The target is a hemerythrin domain-containing protein from Phyllobacteriaceae, possibly represented here by a single domain. The binding site lies mainly on helices, where acidic side chains sit among nonpolar ones, and is approached by helices 1 and 3 of an 82-residue minibinder.

Target sequence: MRRAHEVKRDLCSALEQIADALPDGVDRMRCLRLANVLAPALRDIHVCEEMKVFPAYVVASGEERDSQTLRRLRAEHVEDQCFADEVTEVLMAIGHGDHIRNAEATGFMLRGLFETMRRHMAFESEHLLPRIEAWHG

Starting binder: MKEETRELLEILADKAIDSYADIAKEQGVSSSDISKLRKFGDDIVDKIIDDNDDDDDIDDDDIKEHILFLRRALREFLEKLL

Predicted structure:
Amino acid sequence: MRRAHEVKRDLCSALEQIADALPDGVDRMRCLRLANVLAPALRDIHVCEEMKVFPAYVVASGEERDSQTLRRLRAEHVEDQCFADEVTEVLMAIGHGDHIRNAEATGFMLRGLFETMRRHMAFESEHLLPRIEAWHG
Amino acid sequence: MKEETRELLEILADKAIDSYADIAKEQGVSSSDISKLRKFGDDIVDKIIDDNDDDDDIDDDDIKEHILFLRRALREFLEKLL
């Protein structure tokens, strides 16, 4: 989970740098590079969390696999993947030189994604990781 | 469409609509136009549900495609308001 959170933090930082640089300071190559990695990286992280972290939490907490906590986290994974797919399209358009119609609105959209990702990580760090670590010792 | 799948779709759709309504509000869009944005989004969700009501084979990937469609449509609608 720590390694996945490091990758997510790096993705959030990249999104934030682009949002801060809009409209005139944007690095088009950075947009293209992020667009190519964002969605695949999130999917890989979410698969890893659901296959490894969530079962460890079930064992450690005694909660059901189908608990309200884990249903919420799975729904947030799907939400962030949908959001990341849309952001990927926006980043591709920027990277290919398309006109940025509403830079402030685009910036708010990018911030929405990395803020949601940060809140999700914070929840996992506060509520999942301590239980898993306490069980293991 | 299974009940769990409809619930996931509705949760994700509500979040998408709220997200674009929040952007509109921050950009100074009127309450009347924000209500139109919400109605537009709700109508798309209703159509997605109606079109897929009899299909119990819809999975999470199908839901993602529908939500991506909704998000694109909301973005285009908002851009016309700005």

All structures and binding effects described here are computed rather than measured. Each variant is compared with the parent sequence, the best design up to that point, and changes always refer to binder residues.

## Variant 1: K64E/R75E

For K64E/R75E, the predicted direction of binding is sharply downward. In the parent, K64 hydrogen-bonds to target Q81 and lies against V78 and C82, while R75 forms salt bridges with target E86 and E89. The variant has no reliable bound model, but a glutamate facing those two carboxylates would plausibly replace attraction with repulsion.

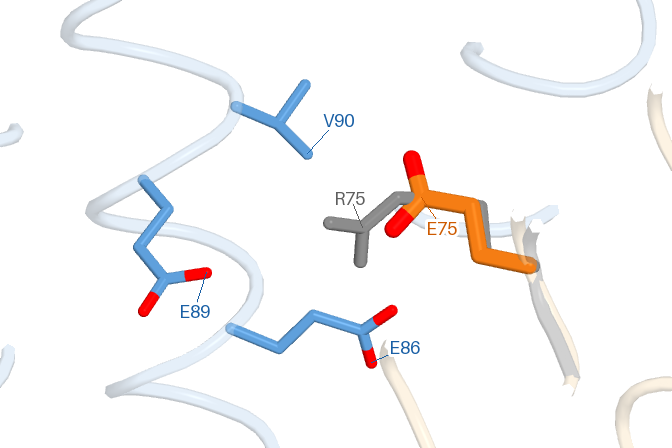
R75E is overlaid on the parent pose near target E86, E89 and V90, with the old side chain gray, the new one orange and target residues blue. In every panel, a dashed line is a polar contact in that particular model; the description keeps to bonds found in a majority of the models.

## Variant 2: R72K/R75Y

With R72K/R75Y, the binder is expected to bind far less avidly. Both arginines pair with target E89 in the parent. Lysine keeps the charge with a different reach, whereas tyrosine is neutral, so this pairing may weaken, although the variant's placement is too uncertain to tell.

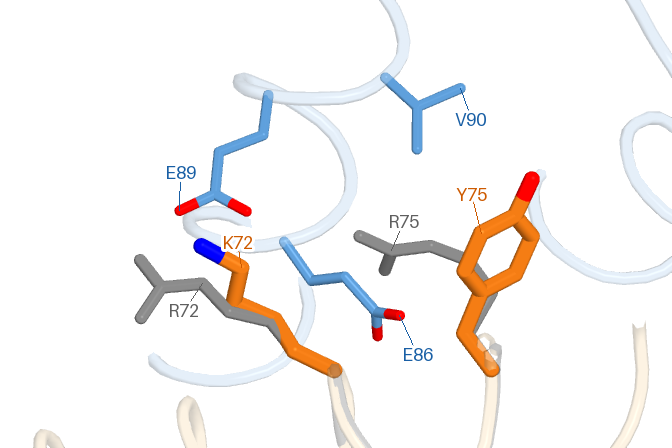
R72K and R75Y are overlaid on the parent pose beside target E86, E89 and V90.

## Variant 3: K15H/R75N

Predicted binding after K15H/R75N deteriorates greatly. The changes put shorter, largely neutral side chains where K15 pairs with target E79 and R75 with target E86 and E89. Losing charge on both helices may be responsible, but no dependable complex emerges.

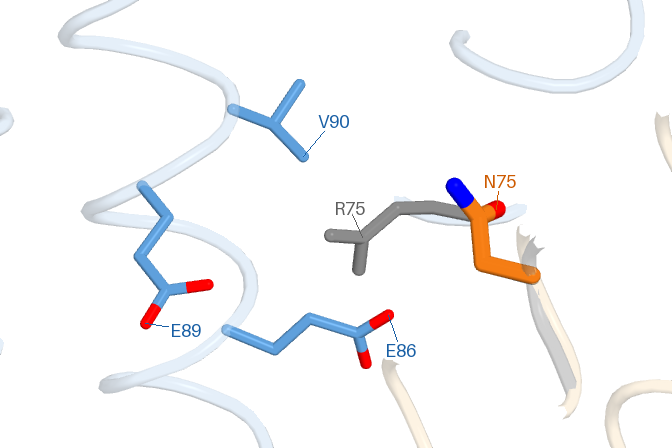
R75N is superimposed on the parent pose near target E86, E89 and V90.

## Variant 4: E26D/R75P

E26D/R75P is predicted to be about level with the parent, which is retained. The binder adopts a different pose: P75 meets target F108 and M109 instead of the glutamates, and D26 lies near the like-charged target E115, whereas E26 rested on F108. Proline usually disturbs a helix, so this result probably reflects an alternative arrangement and says little about tolerance in the original one.

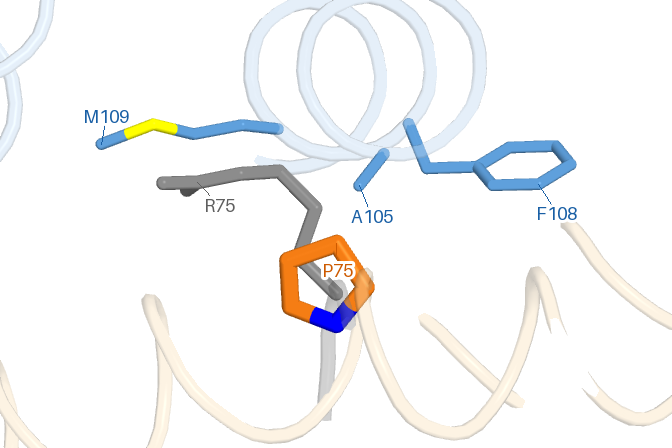
R75P is shown with target A105, F108 and M109, with the parent binder laid onto the new pose.

## Variant 5: L68F/L82F

L68F/L82F pushes predicted binding steeply downward. In the parent, L68 lies against target D85 and E86, and the terminal L82 against target N102. Rigid aromatic rings may fit these polar surroundings poorly, though the model cannot place the variant securely.

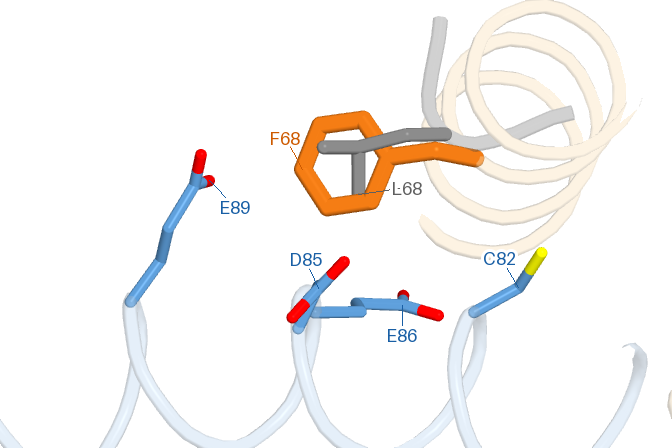
L68F is shown with target C82, D85, E86 and E89.

## Variant 6: K64R/R71H

The computed effect of K64R/R71H is a large loss of binding. The parent's R71 rests on target F83 and pairs with E86, a dual role that a short, mostly neutral histidine is unlikely to fill. Arginine at 64 preserves a positive charge close to target R43. Neither new side chain can be located reliably.

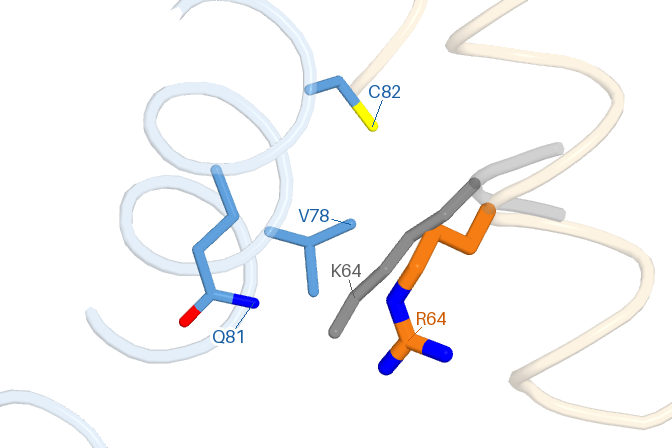
K64R is shown with target V78, Q81 and C82.

## Variant 7: K15Y/R71L

With K15Y/R71L, the binder is predicted to hold the target much more weakly. Leucine might still cover target F83, but it cannot pair with E86, and tyrosine cannot form the lysine's salt bridge to target E79. Without a trustworthy pose, the two losses cannot be weighed.

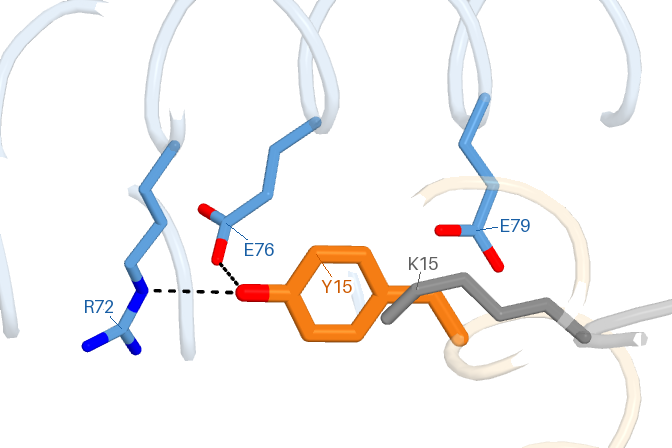
K15Y is shown with target R72, E76 and E79.

## Variant 8: I67V/R71K

Modelled binding after I67V/R71K falls substantially, although both changes are conservative. Valine shortens the side chain touching target C82, and lysine lacks the flat guanidinium group of the arginine that contacts target F83 and E86. The bound arrangement is unresolved, but shape may matter here as well as charge.

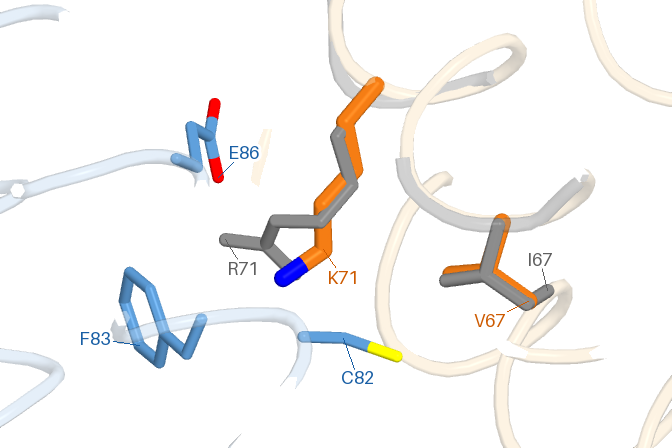
I67V and R71K are shown with target C82, F83 and E86.

## Variant 9: L12Y/R72Y

L12Y/R72Y is predicted to bind less tightly than the parent. L12 sits against target V78 and E79, where tyrosine may be too bulky, and binder R72 supplies a salt bridge to target E89 that tyrosine cannot. Both explanations are tentative, since the variant docks ambiguously.

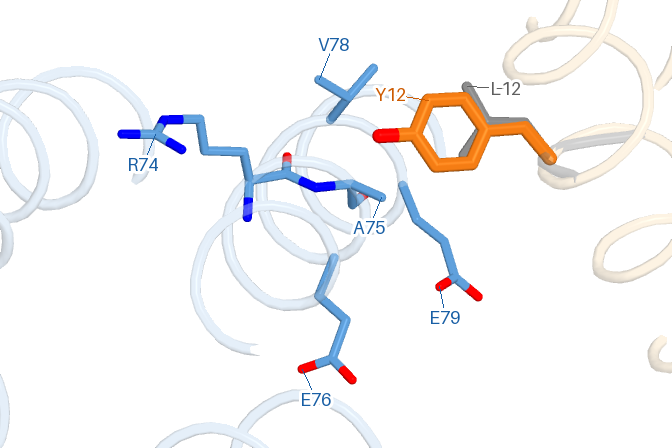
L12Y is overlaid on the parent pose among target R74, A75, E76, V78 and E79.

## Variant 10: R71Y/L82M

R71Y/L82M drives expected binding far down, again without a credible complex. Tyrosine offers a ring to target F83 but no charge for E86, while methionine alters the residue beside target N102. Every replacement of R71 has accompanied a large predicted loss, which suggests a need for arginine, although each came with a second change.

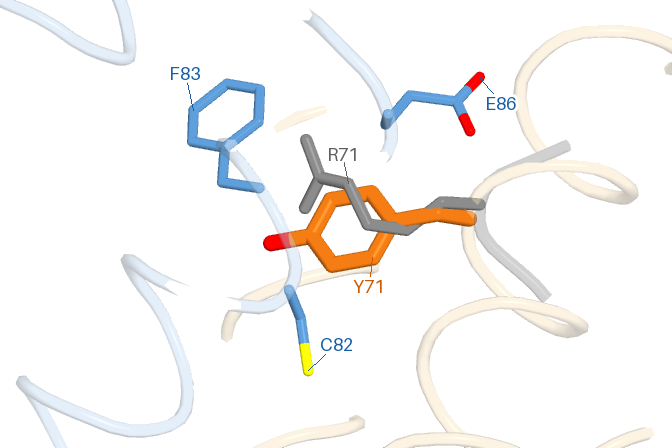
R71Y is shown with target C82, F83 and E86.

## Variant 11: S19F/Q27F

For S19F/Q27F, the predicted direction of binding is strongly upward, and this variant becomes the parent. S19 has no persistent target contact, whereas F19 reaches target F83, M109 and G112. Q27 touches only target E104, while F27 adds A105 and F108. Elsewhere, binder I23 loses contact with target A105, and binder E79 comes against target R101.

The gain plausibly comes from burying a nonpolar patch, where glycine and alanine leave room for rings to approach the target helix. The share due to each phenylalanine is unknown.

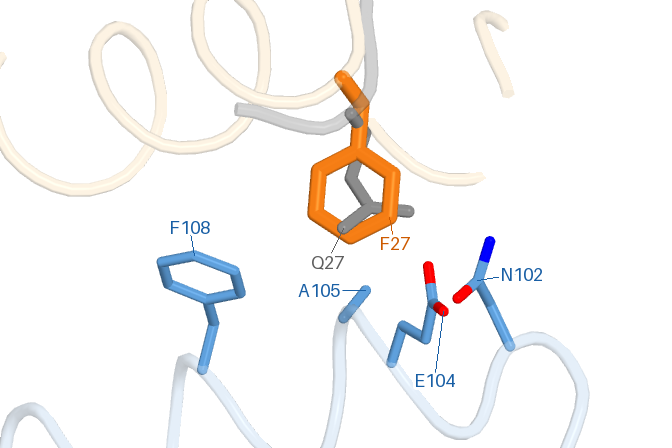
Q27F is shown with target N102, E104, A105 and F108.

## Variant 12: F19L/I23V

With F19L/I23V, the binder is expected to bind far less avidly than its new parent. L19 retains target F83 but loses M109 and G112, while V23 touches target F108 as I23 does. Nonpolar character alone appears insufficient, perhaps because leucine cannot span the patch.

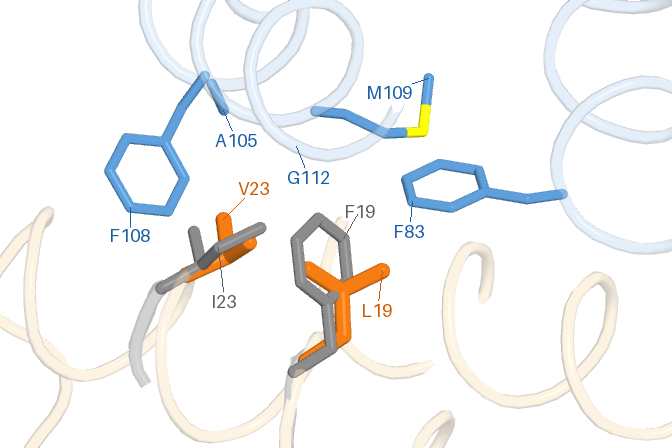
F19L and I23V are shown with target F83, A105, F108, M109 and G112.

## Variant 13: K15N/R75K

Predicted binding after K15N/R75K declines. N15 still touches target E79, but through a hydrogen bond in place of a salt bridge. K75 rests on target M109 and loses the arginine's pairing with E86. Keeping a positive charge thus does not guarantee keeping its partner, though either change could account for the decline.

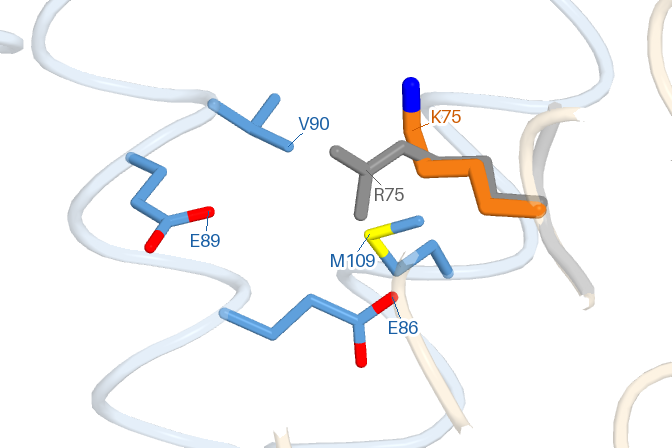
R75K is shown with target E86, E89, V90 and M109.

## Variant 14: F19T/I23V

F19T/I23V is predicted to be much weaker than the parent. The small, polar T19 keeps none of the ring's contacts with target F83, M109 and G112, and binder K15 loses its salt bridge to target E79. V23 still meets target F108. This supports a need for bulk at 19, but both variants that shrink it also carry I23V, which may contribute.

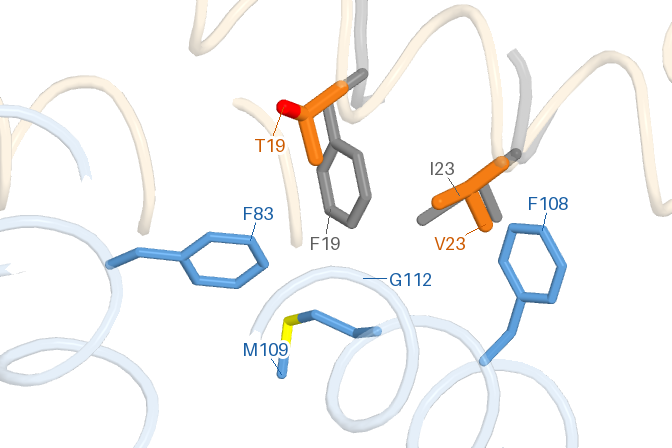
F19T and I23V are shown with target F83, F108, M109 and G112.

## Variant 15: K15W/E79L

K15W/E79L pushes predicted binding upward, and both changes are carried forward. W15 gives up the salt bridge to target E79 but spreads across target R72, A75, E76 and E79. Binder L79 stays against target R101 without the former salt bridge, and binder E76 now pairs with that arginine.

The broad indole may compensate by covering the aliphatic parts of charged side chains, while the neighbouring glutamate satisfies the charge on target R101. The two changes are not tested separately.

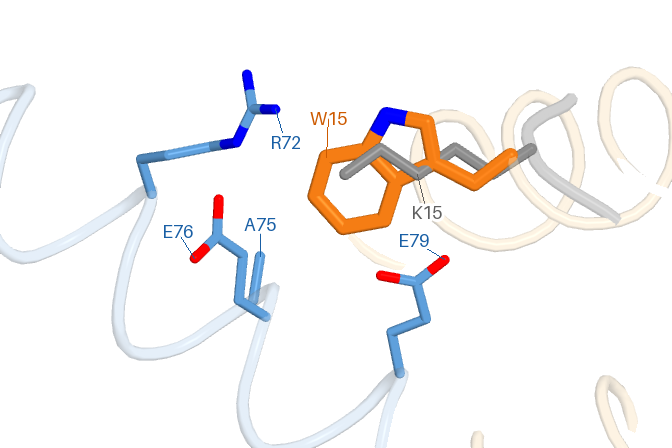
K15W is shown with target R72, A75, E76 and E79.

## Variant 16: I11L/D50K

For I11L/D50K, the predicted effect on binding is essentially nil, and the parent is kept. L11 only grazes target A75, where I11 has no lasting contact, and position 50 in binder helix 2 makes no consistent contact with either charge. Both positions appear peripheral.

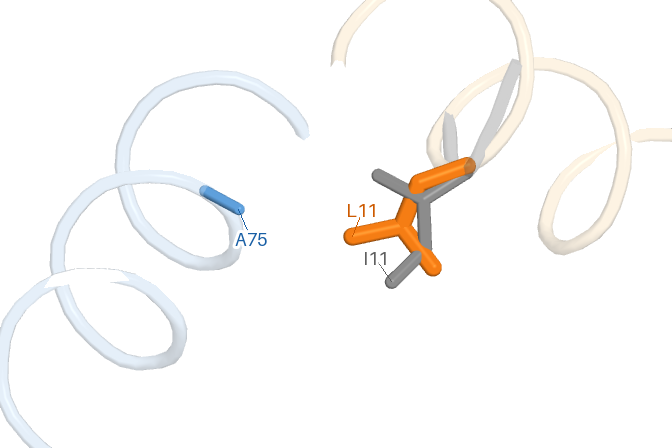
I11L is shown beside target A75.

## The resulting design

The best design carries K15W/S19F/Q27F/E79L. It is predicted to bind far better than the starting binder, and its interface is modelled with confidence.

Final binder: MKEETRELLEILADWAIDFYADIAKEFGVSSSDISKLRKFGDDIVDKIIDDNDDDDDIDDDDIKEHILFLRRALREFLLKLL

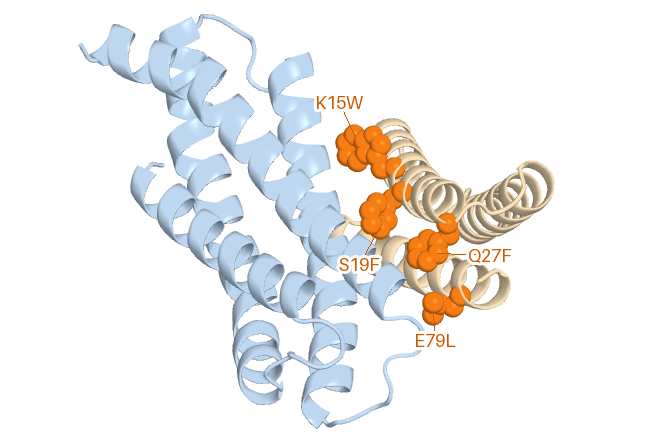
The final complex is shown with the target pale blue, the binder pale orange and the side chains that differ from the start as orange spheres.

## What the target asks of a binder

On binder helix 1, the predictions favor large aromatic side chains: F19 over target F83, M109 and G112, F27 over target A105 and F108, and W15 across the target surface from R72 to E79. Binder L8, L12 and I23 provide aliphatic contacts alongside them.

On helix 3, they favor retaining arginines at 71 and 75 for target E86 and at 72 for target E89. Binder K64, I67 and L68 cover the region around target C82, while E76 and L79 meet target R101 with charge and packing respectively.

The predictions argue against shrinking positions 19 and 23 together, replacing the arginines even with lysine, and adding aromatic bulk indiscriminately, as at 12 or 68. Because all changes were made in pairs, these preferences are firmer for the combinations than for any single residue.